# Nanobody mutations at the surface of an immunity protein 35 domain

The target was an immunity protein 35 domain-containing protein from Flavobacteriales, possibly one domain of a longer chain.

Target sequence: MLTDKEMLQIAERYLKKIGEGSIEAMIYSDDTIKKPYGNIYFFNSKKFILTGEFKYELGGNAPFLVEK

Starting nanobody (VHH): QVQLVESGGGSVQAGGSLRLSCAASGYLPNIRALGWFRQAPGKEREGVAALYTGDGSTYYADSVKGRFTVSLDNAKNTVYLQMNSLKPEDTALYYCAAARVFWPGYILPEIFKYWGQGTQVTVSA

The two are predicted to dock like this:
Amino acid sequence: MLTDKEMLQIAERYLKKIGEGSIEAMIYSDDTIKKPYGNIYFFNSKKFILTGEFKYELGGNAPFLVEK
Amino acid sequence: QVQLVESGGGSVQAGGSLRLSCAASGYLPNIRALGWFRQAPGKEREGVAALYTGDGSTYYADSVKGRFTVSLDNAKNTVYLQMNSLKPEDTALYYCAAARVFWPGYILPEIFKYWGQGTQVTVSA
Repeated sequence: MLTDKEMLQIAERYLKKIGEGSIEAMIYSDDTIKKPYGNIYFFNSKKFILTGEFKYELGGNAPFLVEK
Repeated sequence: QVQLVESGGGSVQAGGSLRLSCAASGYLPNIRALGWFRQAPGKEREGVAALYTGDGSTYYADSVKGRFTVSLDNAKNTVYLQMNSLKPEDTALYYCAAARVFWPGYILPEIFKYWGQGTQVTVSA
């Protein structure tokens, strides 16, 4: 079973891969939901998280699960 | 940093209506969702309604859909819950809540980081 640290590393690699060449994504680290079966990660573009400007807000950015 | 103050609770007979208000203040630019939760004695806190601040989309628990309406007045930073056709099972302490993230279709307490003190709604038969 994966640790919180290992699951976060997988989540970060996933975001880097899907943002490759266009969008830098960032996890809302304080908003991760922990479940017995894994962790659910929320994210958006780094620019949106840092500026709050709606033009940087991602669409289709549903949170995702990393299983233990 | 974010303060939420509910008002508008009270007692009504079944079939009646109430409008709850939640005045939000403090650092609001990071808030993506505003929502209403309720908790009856002996029960877990449950999501009632939520509004996404980006596009104004609204979401409701099945138990209140068609009877309750959530709305936002951006000029006043106030979110409302219009409650119509009230039933005794709607009796609960109602909380306004705010979140930095939003999961469409999910009104879960663990997503919401900021909470008001609650306002009581009592619906008598």

The target site combined acidic residues (D30, D31, E57), a strand surface (I33, K35, I40, F42), two helical phenylalanines (F48, F54) and nearby loops. The starting binder met it mainly through CDR3, with further contacts from CDR1 and CDR2. All structures and binding effects described here were computed, and none was measured.

Numbering is sequential along each chain and follows no antibody scheme. Mutated residues always belong to the binder, and their contact partners to the target. Each candidate was made from, and compared with, the best design so far, called the reference.

## 1. E110→W and I111→Y

In CDR3, E110 formed a salt bridge with target K35 and lay against I33, while I111 touched F42. Making both aromatic was predicted to be damaging. The complex could not be modelled reliably, so the new contacts were unknown. The lost charge pair or the added bulk may have been responsible.

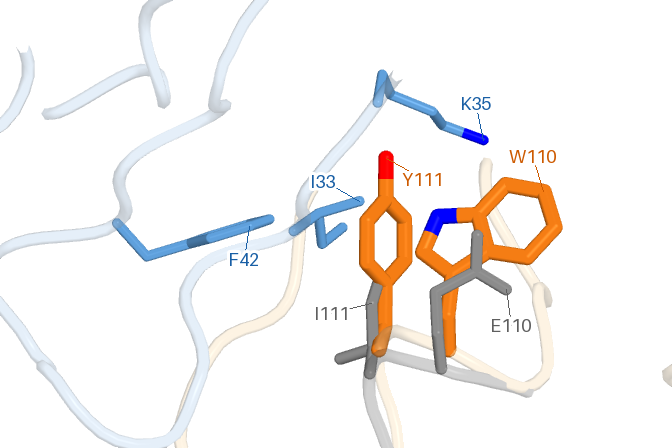
E110→W and I111→Y near I33, K35 and F42, with old side chains gray, new ones orange and target residues blue. Here and below, any dashes link polar atoms that lie close in one sampled model; the text goes by what most predictions agree on, which may be fewer bonds.

## 2. I111→D and K113→R

This candidate replaced I111, beside target F42, and CDR3 residue K113, which touched D31 and hydrogen-bonded to the D30 backbone. It ranked far lower and gave no dependable pose. Arginine preserves the positive charge, so a carboxylate beside a phenyl ring seemed the likelier problem, although the mutations were not separated.

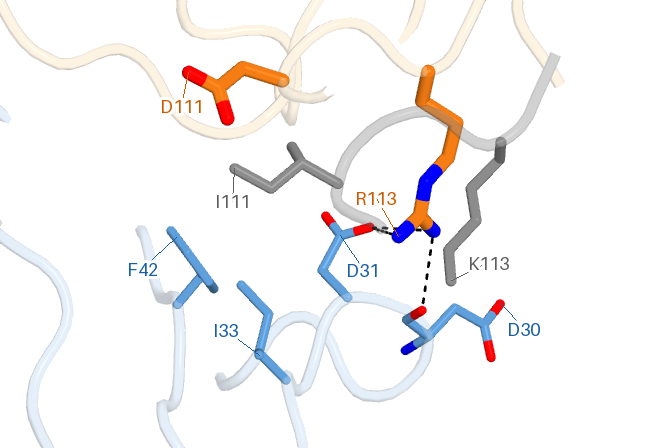
I111→D and K113→R with target D30, D31, I33 and F42.

## 3. R32→Q and V101→Y

R32 in CDR1 rested on target F48 and F54, and V101 in CDR3 sat among Y28, D31 and F42. The double mutant was a poorer predicted binder, and its placement was uncertain. Tyrosine may have been too large for the space valine filled, though glutamine could also have contributed.

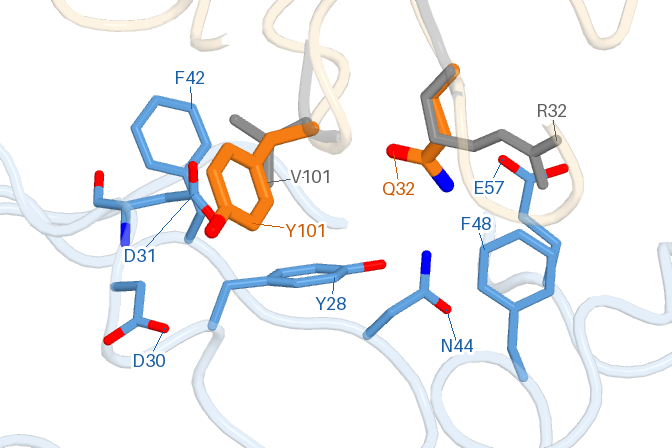
R32→Q and V101→Y laid onto the reference pose, with target Y28, D31, F42, F48 and E57.

## 4. W103→R and Y106→K

Two CDR3 aromatics became basic: W103, which covered target I40, F42 and P63, and Y106, which had no consistent contact. The pair was expected to hurt badly, and no trustworthy complex emerged. Arginine is probably a poor substitute for an indole on this nonpolar patch, while Y106 might have supported the loop itself.

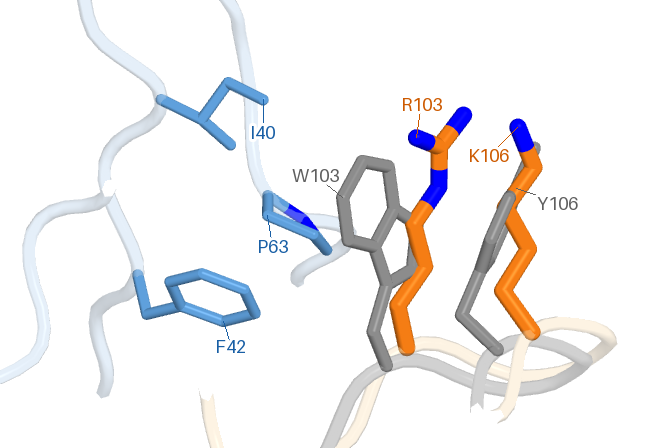
W103→R and Y106→K with target I40, F42 and P63.

## 5. N30→G and I111→R

N30 in CDR1 only grazed target I49, whereas I111 leaned on F42. This candidate was predicted to bind more weakly and lacked a well-defined pose. Plausible causes included a long, charged side chain on a hydrophobic surface and a CDR1 loosened by glycine.

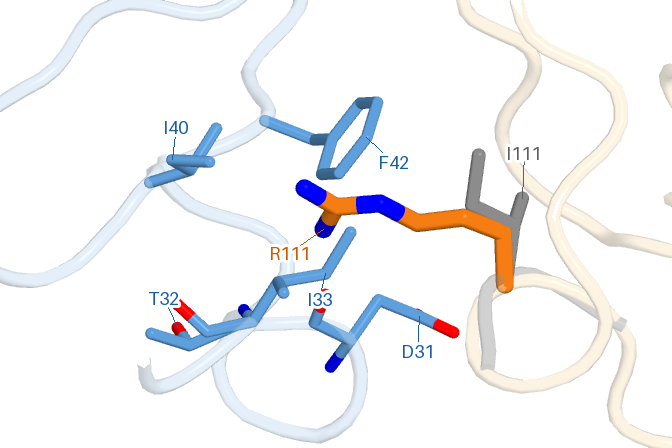
I111→R laid onto the reference pose, with target D31, I33, I40 and F42.

## 6. Y52→K and E110→Y

These mutations replaced two polar contacts, the hydrogen bond from CDR2 residue Y52 to target E57 and the salt bridge from E110 to K35. The candidate ranked lower. Lysine could in principle pair with E57, but the model was too uncertain to show this, and tyrosine offered K35 no countercharge.

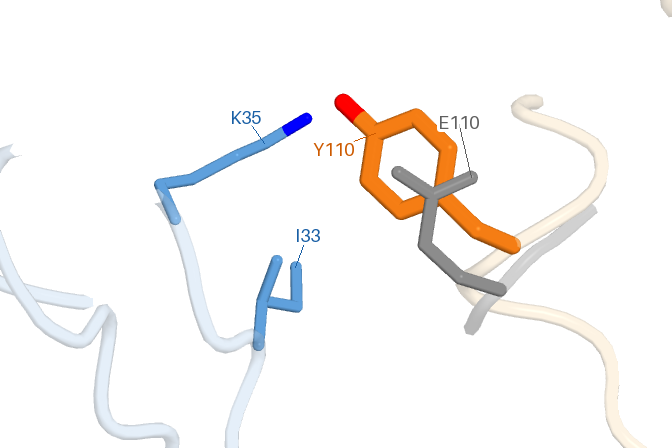
E110→Y with target I33 and K35.

## 7. T53→D and E110→D

T53 in CDR2 brushed target F54, and E110 reached across I33 to K35. Aspartate at both positions was predicted to be damaging, and the binder was not placed with confidence. The shorter acid at 110 may have fallen short of K35, or the new charge at 53 may have been unfavorable near target E57.

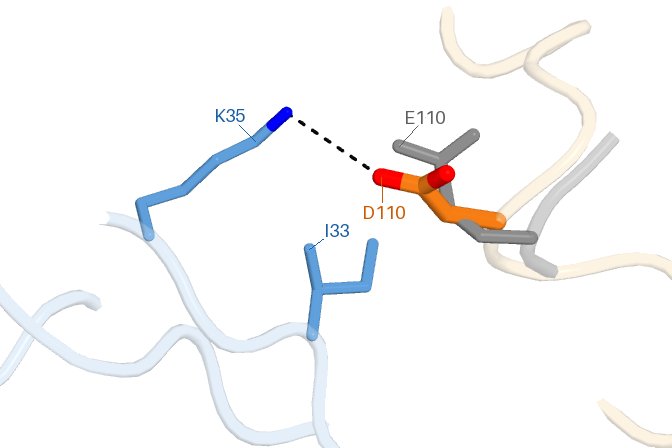
E110→D with target I33 and K35.

## 8. R100→N

R100 in CDR3 formed salt bridges with target D30 and D31. Its replacement alone gave a poorer predicted binder with no reliable pose. Asparagine is short and neutral, so the result suggested that this acidic pair favors a long, positive partner.

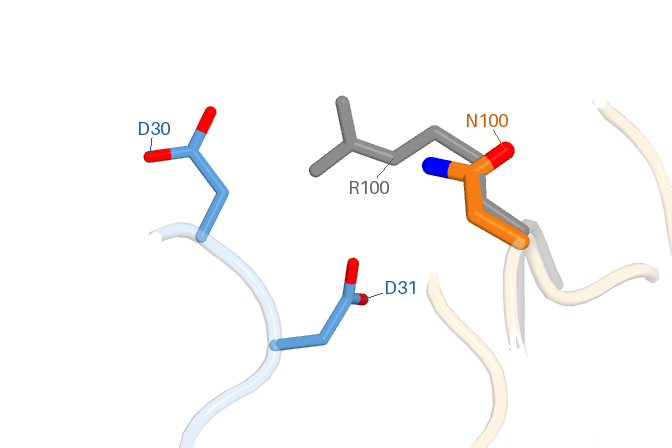
R100→N with target D30 and D31.

## 9. V101→Y and I111→Q

Both V101, which contacted target Y28, D31 and F42, and I111, which shared F42, were replaced. Binding was predicted to be much weaker, and the arrangement of the complex was unresolved. Enlarging one aliphatic residue while making the other polar may have spoiled the fit around F42.

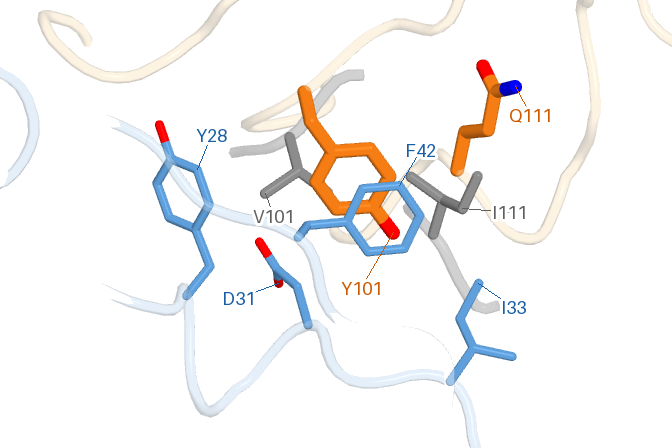
V101→Y and I111→Q with target Y28, D31, I33 and F42.

## 10. R32→L

Leucine replaced the CDR1 arginine lying against target F48 and F54. This was predicted to be highly advantageous, and the candidate became the reference. L32 kept both aromatic contacts and also touched E57, while binder P104 gained contact with target G60. The benefit probably came from removing a long, charged side chain from a hydrophobic patch, where burying it would be costly.

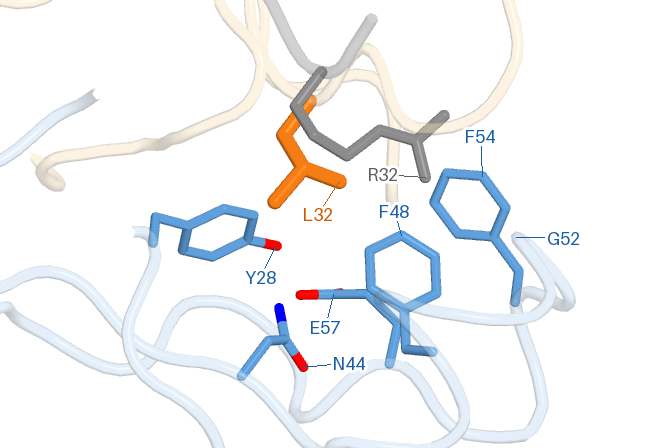
R32→L with target Y28, F48, F54 and E57.

## 11. Y52→R and T53→R

In the new reference, Y52 lay against target E57 and G59 and hydrogen-bonded to E57 and the G60 backbone, while T53 scarcely reached F54. With arginine at both positions, the candidate ranked lower.

R52 formed a salt bridge with E57 and a hydrogen bond to the L58 backbone, and R53 lay on target F54. However, binder W103 left I40 and F42 for G60, N61 and A62, and P104 lost G60. The new polar contacts apparently did not compensate for moving the tryptophan off its hydrophobic patch.

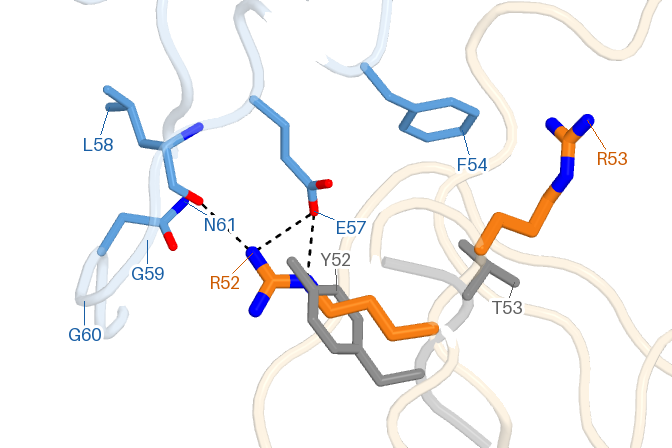
Y52→R and T53→R with target F54 and residues E57 to N61.

## 12. A33→S and T53→R

A33 in CDR1 had no persistent target contact, and T53 only skimmed target F54. The two mutations were expected to help, and both were carried forward. S33 likewise made no lasting contact, whereas R53 extended onto target F54. That added contact was a plausible cause, but an indirect effect of serine could not be excluded. Since R53 was also present in candidate 11, the comparison pointed to Y52→R as the liability there.

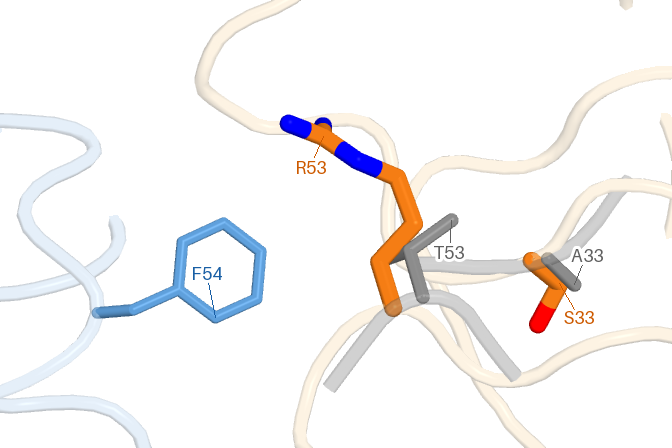
A33→S and T53→R with target F54.

## 13. L32→A and G54→F

L32 touched target F48, F54 and E57, while G54 in CDR2 made only marginal contact with target F54 and E57. The candidate was predicted to bind more tightly and became the reference.

A32 had no stable contact, but binder P29 now rested on target F48 and F54, and the new phenylalanine covered E57, L58 and G59. Binder Y52 exchanged its hydrogen bond to E57 for one to N61, and N30 lost its bonds to the backbone of target I49 and G52. The ring probably added useful packing against the loop, while alanine may have let proline take over the aromatic patch. Neither mutation was tested alone.

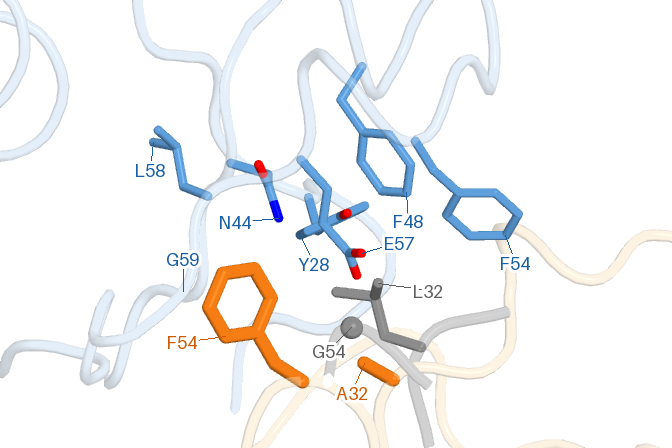
L32→A and G54→F with target F48, F54, E57, L58 and G59.

## 14. P29→I and V101→I

P29 in CDR1 contacted target F48, G52 and F54, and V101 remained among Y28, D31 and F42. Isoleucine at both positions was predicted to be severely damaging.

I101 kept valine's partners, but the pose shifted and I29 touched only T51 and G52, with binder F54 moving onto the two target phenylalanines. Binder Y52 traded its bonds to G60 and N61 for one to E57, and R53 lost a salt bridge that it made with E57 in the reference. Either the loss of proline's rigidity or extra bulk at 101 could have driven this rearrangement.

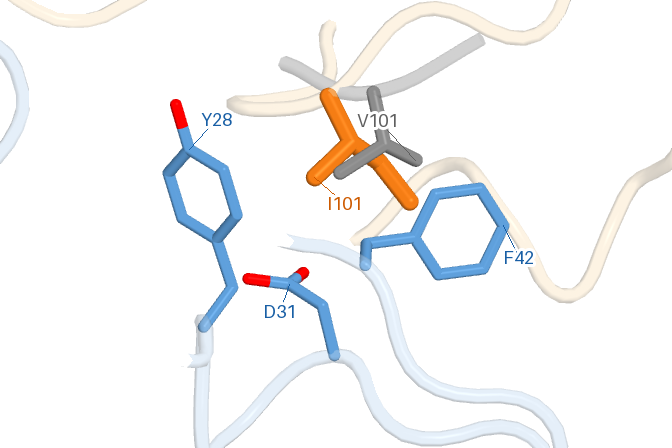
V101→I with target Y28, D31 and F42.

## 15. F54→T and W103→F

Binder F54, on target E57, L58 and G59, and W103, on I40, F42 and P63, were both made smaller. The result was a far poorer predicted binder.

T54 touched and hydrogen-bonded to E57 alone, F103 no longer reached I40, and binder Y52 lost its bond to the G60 backbone. R100 gained a salt bridge with target D30, and I111 gained contact with I33 and F42. These gains seemingly could not offset the reduced aromatic coverage.

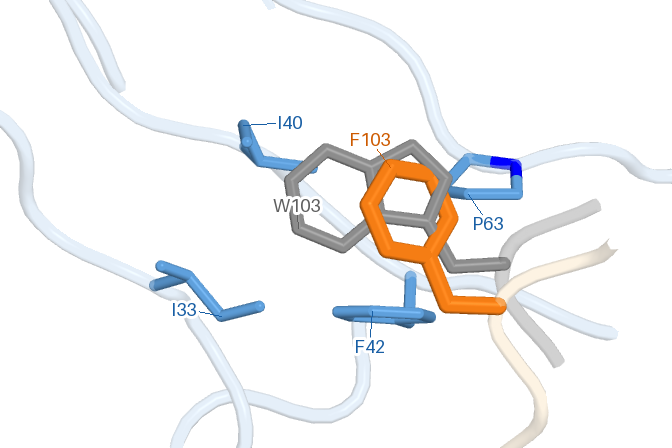
W103→F with target I33, I40, F42 and P63.

## 16. P29→N and Y52→N

Asparagine replaced P29, seated on target F48, G52 and F54, and Y52, hydrogen-bonded to N61 and the G60 backbone. The candidate ranked much lower.

N29 made only glancing contact with F48 and G52, and N52 had no regular partner. Binder F54 slid from L58 and G59 onto target F48 and F54, R53 lost its salt bridge with E57, and I111 gained F42. Asparagine was probably too polar for the first site and too short for the second.

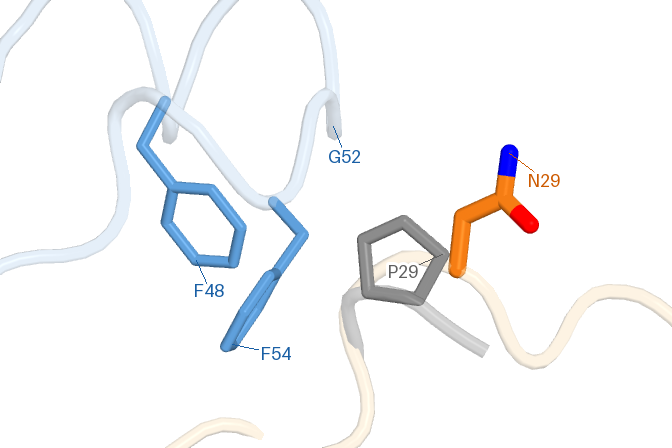
P29→N with target F48, G52 and F54.

## 17. I111→W

In the reference, I111 made just a faint contact with target D31. Tryptophan here was expected to hurt substantially, and no credible pose was obtained. So slight a contact did not explain the loss. Isoleucine may instead have helped to shape CDR3, or occupied a space too tight for an indole.

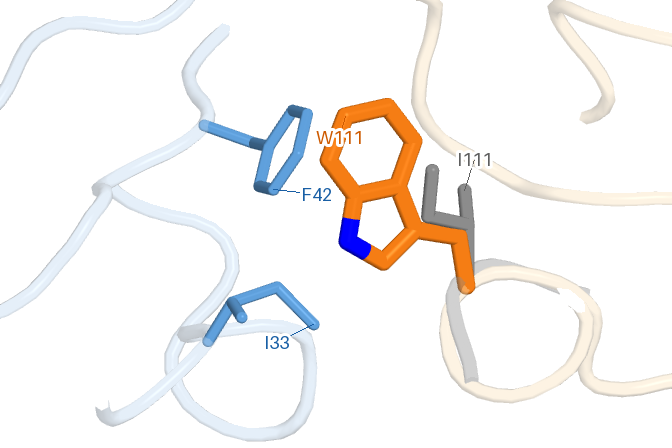
I111→W laid onto the reference pose, with target I33 and F42.

## Final design and preferences of the target

Candidate 13 was the best overall, ranking far above the start with a confidently predicted interface. Its net mutations were R32→A, A33→S, T53→R and G54→F.

Final sequence: QVQLVESGGGSVQAGGSLRLSCAASGYLPNIASLGWFRQAPGKEREGVAALYRFDGSTYYADSVKGRFTVSLDNAKNTVYLQMNSLKPEDTALYYCAAARVFWPGYILPEIFKYWGQGTQVTVSA

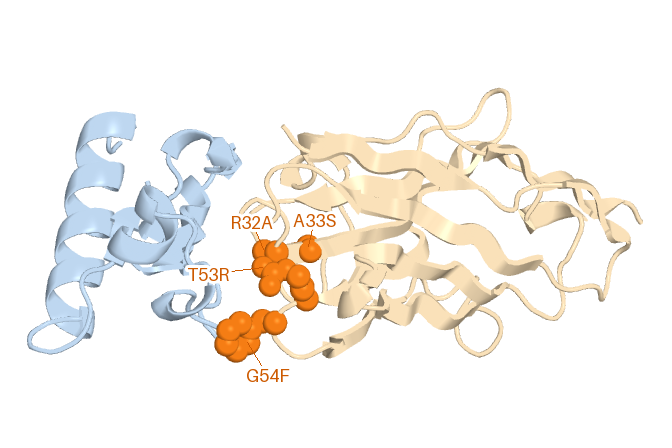
The final complex, with the target pale blue, the binder pale orange and side chains that differ from the start as orange spheres.

The predictions favored keeping the starting CDR3. It placed a long cation (R100) and K113 at target D31, a small aliphatic residue (V101) among Y28, D31 and F42, a large aromatic (W103) over I40, F42 and P63, and a glutamate (E110) at K35. In CDR1, they favored nonpolar cover for target F48 and F54, from L32 or from P29 accompanied by A32. In CDR2, they favored Y52 for hydrogen bonds to target G60 and N61, R53 opposite E57, and a phenylalanine at 54 across E57 to G59.

The clearest things to avoid, each supported by a single mutation, were arginine at binder position 32, asparagine at 100 and tryptophan at 111. On the weaker evidence of paired mutations, the predictions also disfavored enlarging V101, introducing other aromatic or polar residues at 111, and replacing P29, Y52, W103 or E110.